# Shaping a minibinder against a NUDIX domain protein

The target is a NUDIX domain-containing protein from Chloroflexota, and the sequence used here may be just one domain of it.

Target sequence: MNVKNLSIRPYLYPRAISWKRTMARLMYLPGMEWAMRLGVKMVVPRHRVGVALVALDDENRVFLLRHVFHPAAPWGLPAGWLERKESPADGILRELREETGLTAVLGQPLSIEYSDIANHIGIVYTGQIQPGTPQLSREILAAEWFPVDQIPDDVLPFTRDMIETAVTMKCEGAL

The binding site combines strands, loops and short stretches of helix, with both nonpolar and charged side chains. The binder is a helical miniprotein of 64 residues.

Starting design: MIERFKKMTPDEQEAFYRELQRQMLAVNDAGEEPSPELVDALNQILAYGQKDDPRLWAFVYYTK

The two are predicted to dock like this:
Amino acid sequence: MNVKNLSIRPYLYPRAISWKRTMARLMYLPGMEWAMRLGVKMVVPRHRVGVALVALDDENRVFLLRHVFHPAAPWGLPAGWLERKESPADGILRELREETGLTAVLGQPLSIEYSDIANHIGIVYTGQIQPGTPQLSREILAAEWFPVDQIPDDVLPFTRDMIETAVTMKCEGAL
Amino acid sequence: MIERFKKMTPDEQEAFYRELQRQMLAVNDAGEEPSPELVDALNQILAYGQKDDPRLWAFVYYTK
Repeated sequence: MNVKNLSIRPYLYPRAISWKRTMARLMYLPGMEWAMRLGVKMVVPRHRVGVALVALDDENRVFLLRHVFHPAAPWGLPAGWLERKESPADGILRELREETGLTAVLGQPLSIEYSDIANHIGIVYTGQIQPGTPQLSREILAAEWFPVDQIPDDVLPFTRDMIETAVTMKCEGAL
Repeated sequence: MIERFKKMTPDEQEAFYRELQRQMLAVNDAGEEPSPELVDALNQILAYGQKDDPRLWAFVYYTK
């Protein structure tokens, strides 16, 4: 006890240390959990999450969808935005179901990247689509399996890059 | 049109692009062909989407 009474000059005690201890004690007060939760929602930045699927079968064919929205590059991966309170894995399975009525067994994430264009994180899964007859949504003109060495020329560079990455990882046994 | 699009904020760009998508879907639902102007606008935005990371044009890839 005598140590804390030494003639310590009033270095303004470090504000960071003092307020951190005060804040830690306040976190145990009733109702503070609600207040902290509100503060996080207002201060912590949010990112959109996009999900996509590279589905390869045992014959090295990839499943592509022909979208109505991209006239110059209509062939692409099953993909979409993540919804609230949805895991990325659930999100891509939901997107596949909505776009085609199909289901899949997911593999490892192939890619996780950030883009500043829409301030989003993109997650690309590998997976195998289960047997079934496609039931296409209004925005999907066609669904087809392509040999990975016969991908249509009218795909976005991102789609081609992800297919090549998935094939490389499969050949190296990383999938 | 692309010069005006480039000057929009990211939120304005997304809203503009989503409106073009709505028009394309409506034309497709009607069983009609989209106007050359609509197709050209979508294609210009697609081409512009190649910035520092052209493979990650998010609102083109994730259209819901």

All structures here are computed, and each ranking is a prediction of binding from the modeled interface, not a measurement. Each round mutates the best design so far and is compared with it. Mutated residues always belong to the binder, and the residues they touch belong to the target.

## The binder's C-terminal end

Round 1 changes glutamine 50 to threonine, tyrosine 62 to phenylalanine and lysine 64 to arginine. Gln50, in helix 3, grazes Pro157. Tyr62, in helix 4, sits among Gly50, Val51, Ala79, Gly80, Trp81 and His120, while the terminal Lys64 forms salt bridges with Glu95 and Glu98.

The variant ranks far higher and becomes the best design so far. Thr50 brushes Leu156, and Phe62 occupies much the same pocket, trading His120 for Phe158. Arg64 pairs with Glu99 and hydrogen-bonds to His67 and the backbone of Leu77 and Ala79. A ring without a hydroxyl plausibly suits this largely nonpolar pocket, and arginine offers more hydrogen-bond donors than lysine, but no mutation can be credited alone.

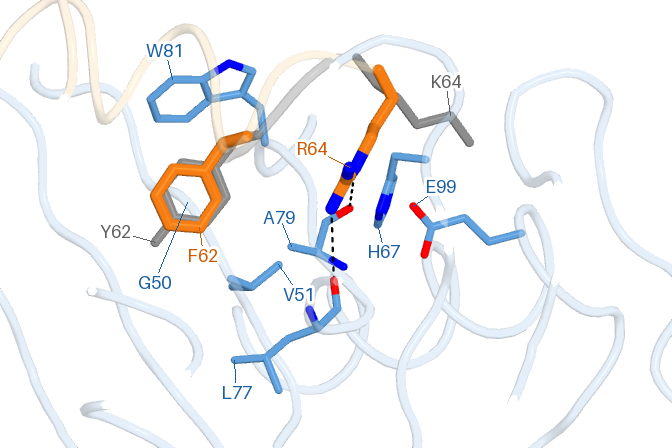
Tyrosine 62 to phenylalanine and lysine 64 to arginine near Val51, His67, Trp81 and Glu99, with old side chains gray, new ones orange and target residues blue. These views use one predicted model apiece and draw its polar contacts as dashes; the text goes by what most predictions agree on, which may be fewer bonds.

## The Arg138 contact and its surroundings

Round 2 changes tyrosine 17 to tryptophan, aspartate 29 to proline and leucine 42 to isoleucine. In helix 2, Tyr17 lightly touches Phe69 and His70, and Asp29 pairs with Arg138. Leu42, in helix 3, rests against Pro71. The design ranks far lower, with no reliable placement on the target. Proline cannot form the salt bridge and may distort the helix, though the other mutations could contribute.

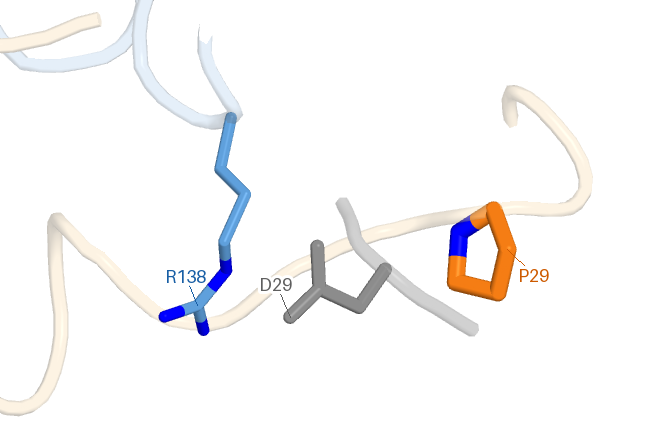
Aspartate 29 to proline beside Arg138, overlaid on the earlier design's pose.

Round 3 changes aspartate 29 to glutamate and phenylalanine 62 to valine, altering the Arg138 partner and the pocket ring. This pair ranks lower. Glu29 keeps the salt bridge, but Val62 finds no steady contact, and the binder shifts, losing its Val60 hydrogen bond to His70. Valine is probably too small to anchor the pocket.

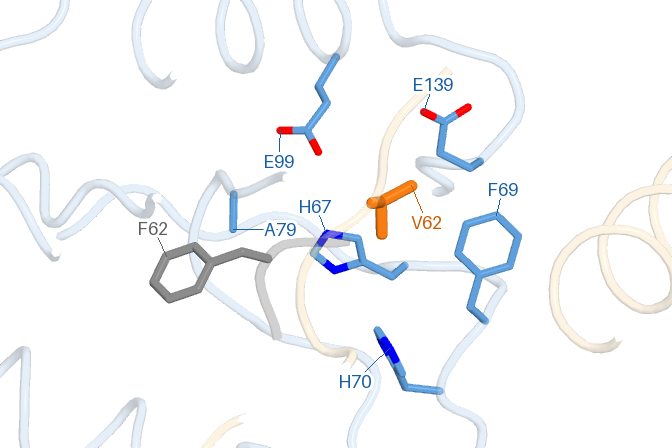
Phenylalanine 62 to valine, with the old binder overlaid on the new pose and target His67, Phe69, His70 and Ala79 drawn.

## Helices 2 and 3 along the Phe69 loop

Round 4 changes glutamate 14 to arginine and glutamine 21 to methionine, both in helix 2. Glu14 forms a salt bridge with Arg48, and Gln21 lies against Phe69. The result ranks lower. Met21 still meets Phe69, whereas Arg14 has no stable partner. Replacing an attraction to Arg48 with a like charge is the likely cost.

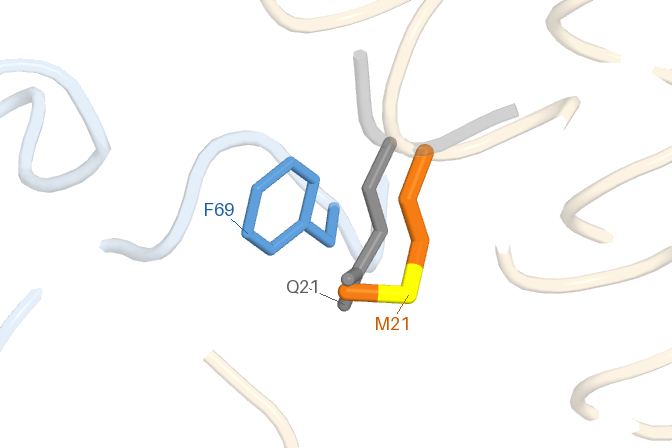
Glutamine 21 to methionine beside Phe69.

Round 5 again changes glutamine 21 to methionine, now with leucine 46 to isoleucine. Gln21 contacts Phe69, and Leu46, in helix 3, contacts His70 and Leu156. This design ranks higher, and both mutations are carried forward. Met21 lies against Phe69, and Ile46 retains only His70. Methionine's flexible, nonpolar chain may suit the aromatic ring better than an amide does, although the contacts show no obvious gain.

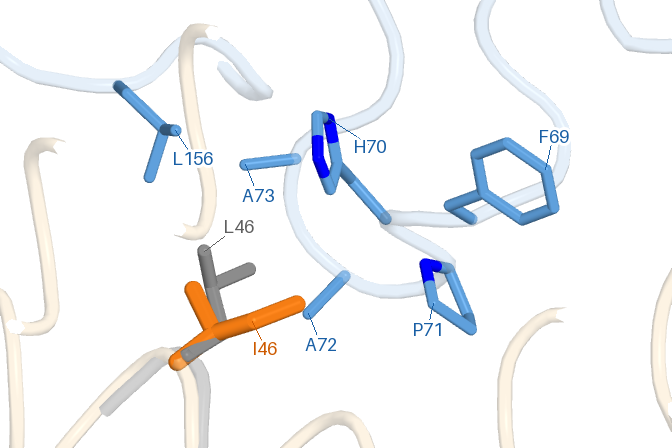
Leucine 46 to isoleucine near His70, Pro71, Ala72 and Leu156.

Round 6 changes leucine 25 to phenylalanine and proline 54 to alanine. Leu25, in helix 2, nestles among Phe69, Arg138 and Glu139, while Pro54, in helix 4, skims Ser115 and Ala118. The variant ranks far lower and cannot be positioned with confidence. A rigid ring may fit poorly at position 25, or the proline may help set the start of its helix.

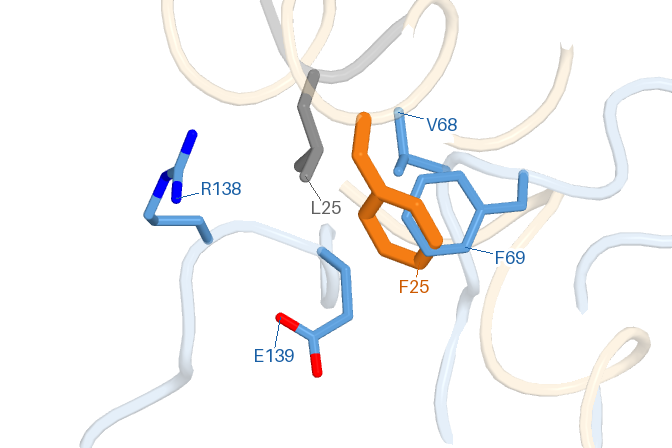
Leucine 25 to phenylalanine near Phe69, Arg138 and Glu139, overlaid on the earlier design's pose.

Round 7 changes methionine 21 to phenylalanine and leucine 25 to isoleucine, where both old side chains touch Phe69. It too ranks far lower, without a dependable binding mode. Both replacements are nonpolar, which suggests that shape matters here as well as hydrophobicity.

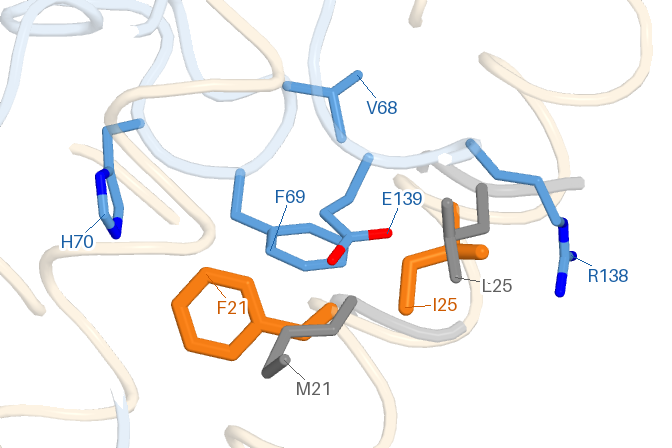
Methionine 21 to phenylalanine and leucine 25 to isoleucine around Phe69, overlaid on the earlier design's pose.

Round 8 changes glutamate 14 to glutamine and tyrosine 17 to lysine. Glu14 pairs with Arg48, and Tyr17 sits at the fringe of Phe69 and His70. The design ranks far lower, and its position is uncertain. Removing a negative charge and adding a positive one probably makes this face a poorer match for Arg48.

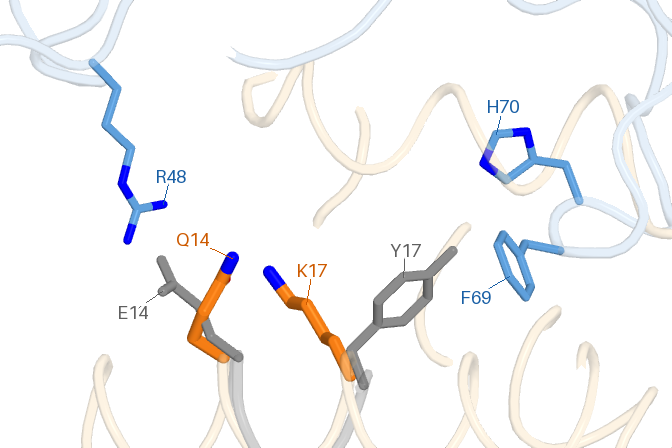
Glutamate 14 to glutamine and tyrosine 17 to lysine near Arg48, Phe69 and His70, overlaid on the earlier design's pose.

## The Val68–Ala72 loop and helix 4

Round 9 changes valine 39 to histidine, asparagine 43 to serine and phenylalanine 62 to tryptophan. In helix 3, Val39 touches Pro71 and Asn43 hydrogen-bonds to the Ala72 backbone. Phe62 fills its pocket and shares a backbone hydrogen bond with Trp81.

The combination ranks lower. His39 still meets Pro71, but the shorter Ser43 loses its hydrogen bond. Trp62 reaches Ala52 and Gly122 yet gives up the bond to Trp81, and the binder's Tyr61 loses its bond to Leu77. The larger ring may displace the neighboring chain.

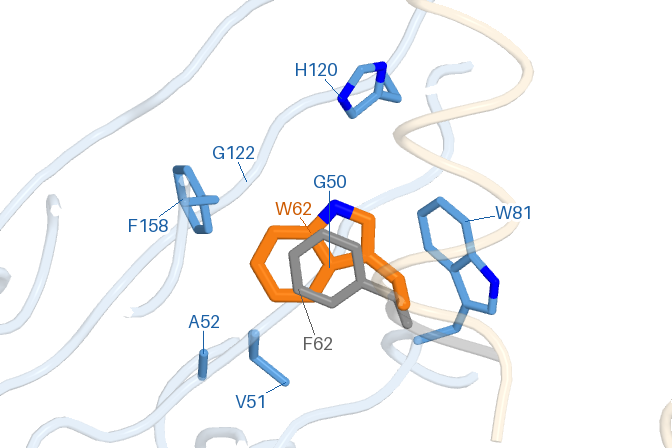
Phenylalanine 62 to tryptophan among Val51, Ala52, Trp81, Gly122 and Phe158.

Round 10 changes leucine 25 to alanine, leucine 42 to valine and valine 60 to threonine. The leucines touch Phe69 and Pro71, respectively, and Val60, in helix 4, hydrogen-bonds through its backbone to His70. The variant ranks far lower, with no trustworthy pose. Shortening both leucines probably weakens the modeled packing against this loop.

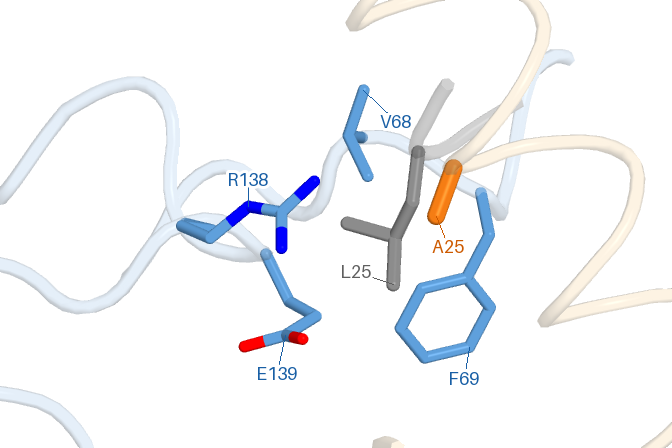
Leucine 25 to alanine near Val68, Phe69, Arg138 and Glu139.

Round 11 changes methionine 24 to tryptophan and valine 60 to glycine. Met24, in helix 2, leans on Val68, and Val60 bonds to His70. Again the design ranks far lower and lacks a convincing placement. Tryptophan may crowd the loop, while glycine may loosen the backbone that makes the hydrogen bond.

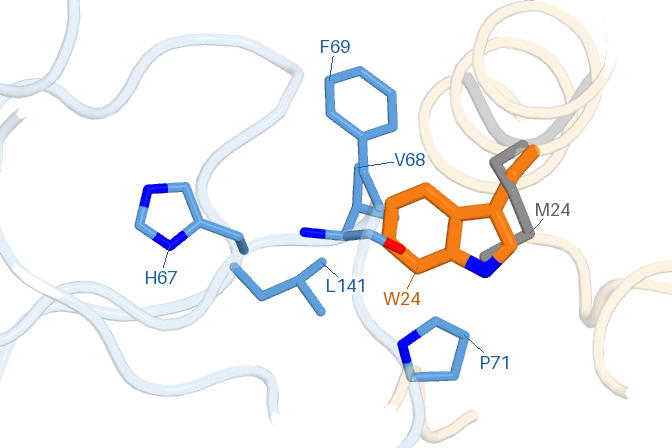
Methionine 24 to tryptophan near Val68, Phe69 and Leu141, overlaid on the earlier design's pose.

## The Phe158 and Arg138 patches

Round 12 changes aspartate 29 to glutamate and tryptophan 57 to phenylalanine. Asp29 pairs with Arg138, and Trp57, in helix 4, touches Phe158. The pair ranks higher, making this the best design so far. Glu29 preserves the salt bridge, and Phe57 contacts Leu156 as well as Phe158. The smaller ring may settle more closely into this nonpolar patch, though its effect is not isolated. Glu29 is evidently tolerated, which points to Val62 as the problem in round 3.

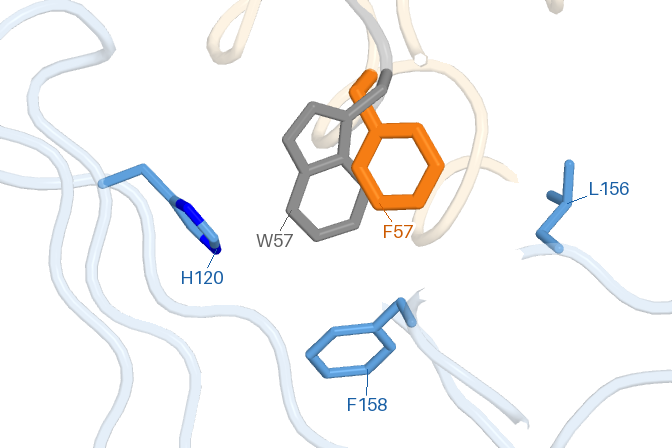
Tryptophan 57 to phenylalanine near His120, Leu156 and Phe158.

Round 13 changes leucine 25 to methionine and asparagine 28 to aspartate. Leu25 touches Phe69, Arg138 and Glu139, and Asn28, also in helix 2, touches Val68. The result ranks far lower, and the model cannot place it reliably. A new charge beside nonpolar Val68 may be costly, as may the loss of leucine's branched shape.

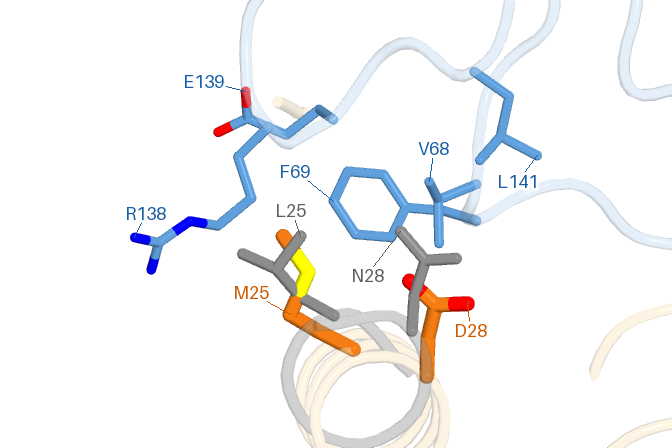
Leucine 25 to methionine and asparagine 28 to aspartate near Val68, Phe69, Arg138 and Glu139.

## Helix 4 and the Trp81 pocket

Round 14 changes leucine 25 to tyrosine, valine 60 to isoleucine and phenylalanine 62 to tryptophan. The old residues lie against Phe69, His70 and the Trp81 pocket, respectively. This variant ranks far lower, with its pose in doubt. Every side chain grows, so crowding is plausible but cannot be traced to one position.

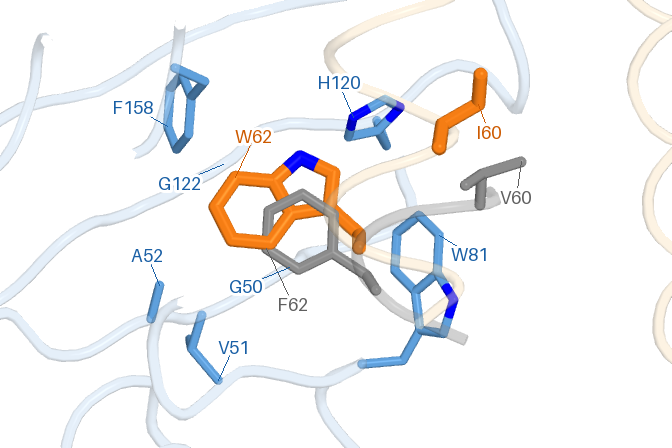
Valine 60 to isoleucine and phenylalanine 62 to tryptophan, with target Val51, Trp81, His120 and Phe158 drawn.

Round 15 changes methionine 21 to leucine, at the Phe69 contact, and phenylalanine 62 to leucine, in the pocket. The design ranks far lower. Leu21 still touches Phe69, but Leu62 keeps only Trp81, and the binder shifts away from contacts with Val68, Ala72 and Pro157. Like valine, leucine appears unable to stand in for the flat ring.

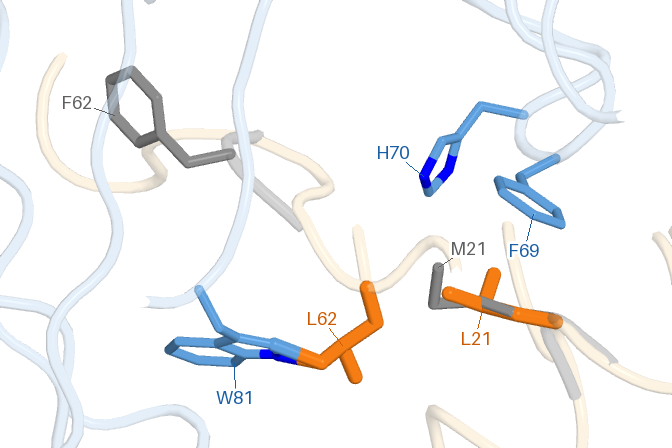
Methionine 21 to leucine and phenylalanine 62 to leucine near Phe69, His70 and Trp81, with the old binder overlaid on the new pose.

Round 16 changes asparagine 28 to lysine and tyrosine 61 to lysine. Asn28 touches Val68. Tyr61, in helix 4, lies against Ala79, Leu156 and Phe158 and hydrogen-bonds to Thr159 and the Leu77 backbone.

The variant ranks far lower. Lys28 stays by Val68, but in a shifted pose Lys61 pairs with Glu95, Glu98 and Glu139, and the binder's Phe57 leaves Phe158. The new salt bridges apparently cannot make up for tyrosine's combination of packing and hydrogen bonding.

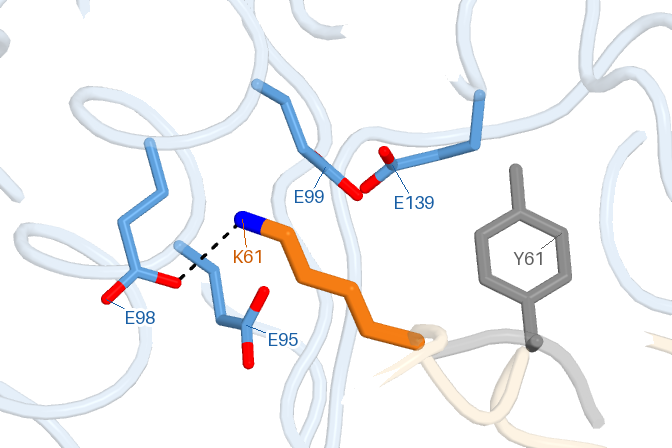
Tyrosine 61 to lysine near Glu95, Glu98, Glu99 and Glu139, with the old binder overlaid on the new pose.

Round 17 changes isoleucine 46 to valine, alanine 58 to tyrosine and tyrosine 61 to serine. Ile46 touches His70, Ala58 touches His120, and Tyr61 spans Leu77 to Thr159. The combination ranks far lower. Tyr58 reaches Phe158, but Val46 and Ser61 make only glancing contacts, and the binder moves, breaking its Glu14 salt bridge to Arg48. A ring at position 58 seems no substitute for the one at 61.

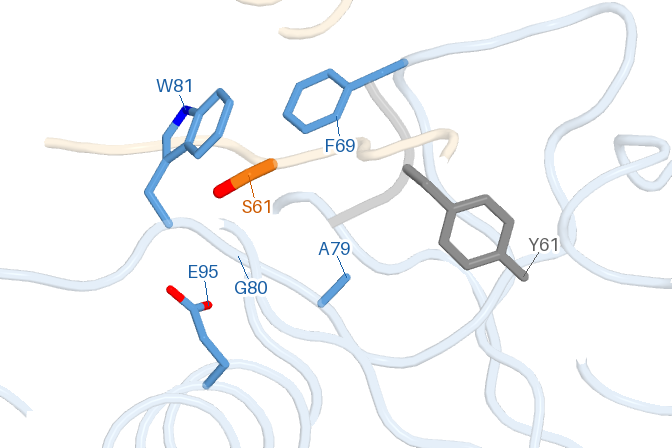
Tyrosine 61 to serine near Phe69, Ala79, Gly80 and Glu95, with the old binder overlaid on the new pose.

## Side chains around Phe69, His70 and Pro71

Round 18 changes methionine 21 to tryptophan and valine 39 to methionine, at the Phe69 and Pro71 contacts. It ranks far lower, and no credible pose emerges. As in round 7, a bulky ring at position 21 may not fit, though Met39 could share the blame.

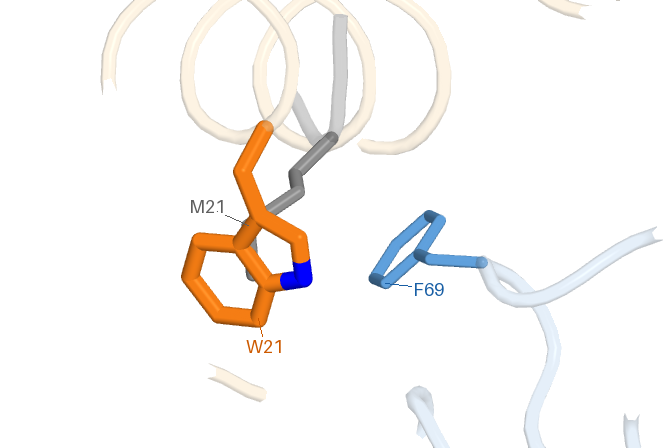
Methionine 21 to tryptophan beside Phe69.

Round 19 changes leucine 25 to methionine and valine 60 to leucine. Leu25 sits among Phe69, Arg138 and Glu139, and Val60 both touches and hydrogen-bonds to His70. The design ranks far lower. Met25 keeps the same partners, and Leu60 keeps the backbone bond but loses the packing contact. So small a difference does not readily explain the drop.

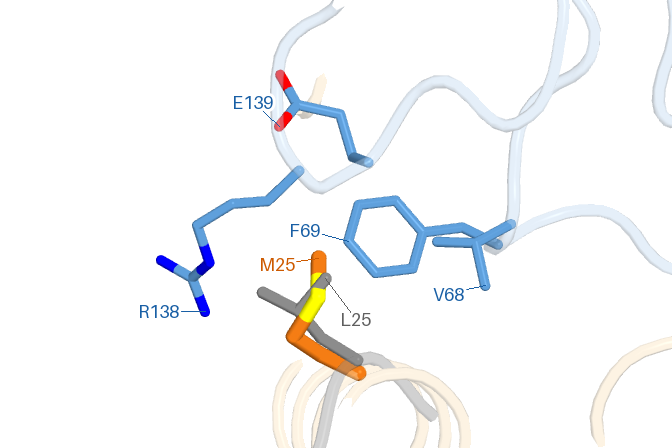
Leucine 25 to methionine near Val68, Phe69, Arg138 and Glu139.

## The complete interface

The best design overall comes from round 12 and combines the mutations of rounds 1, 5 and 12. It ranks far higher than the starting design, and its interface is predicted with confidence.

Final design: MIERFKKMTPDEQEAFYRELMRQMLAVNEAGEEPSPELVDALNQIIAYGTKDDPRLFAFVYFTR

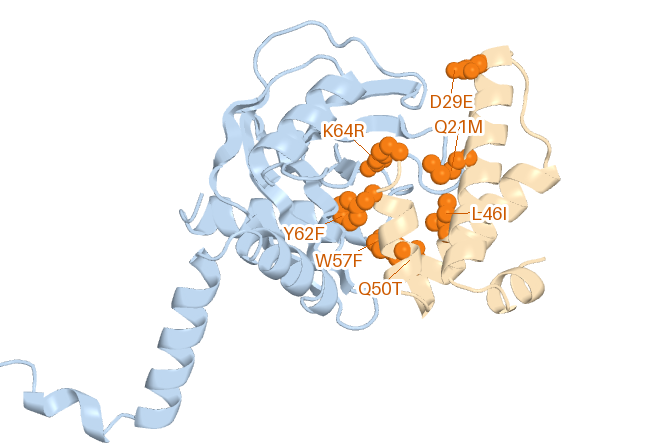
The whole final complex, with the target pale blue, the binder pale orange and side chains that differ from the start as orange spheres.

The predictions favor a binder anchored by its C-terminal end. Phe62 supplies a flat, nonpolar ring for the target's Trp81 pocket, and Tyr61 combines packing with hydrogen bonds to Leu77 and Thr159. Arg64 reaches the target's His67, Glu99 and nearby backbone, while Phe57 covers Leu156 and Phe158.

Along the target's Val68–Ala72 loop, the favored binder side chains are nonpolar and moderate in size: Met21, Met24, Leu25, Val39, Leu42, Ile46 and Val60, supported by neutral Asn28 and the hydrogen bond from Asn43. Acidic residues at binder positions 14 and 29 complement the target's Arg48 and Arg138.

The predictions argue against aliphatic residues or tryptophan at position 62, bulky rings at 21 and 24, charge at 28, and loss of the acid at 14 or the tyrosine at 61. Every variant that replaces Leu25 or Val60 also ranks far lower. Because each round combines mutations, these preferences are inferences from recurring patterns, and for positions tried only once they are especially tentative.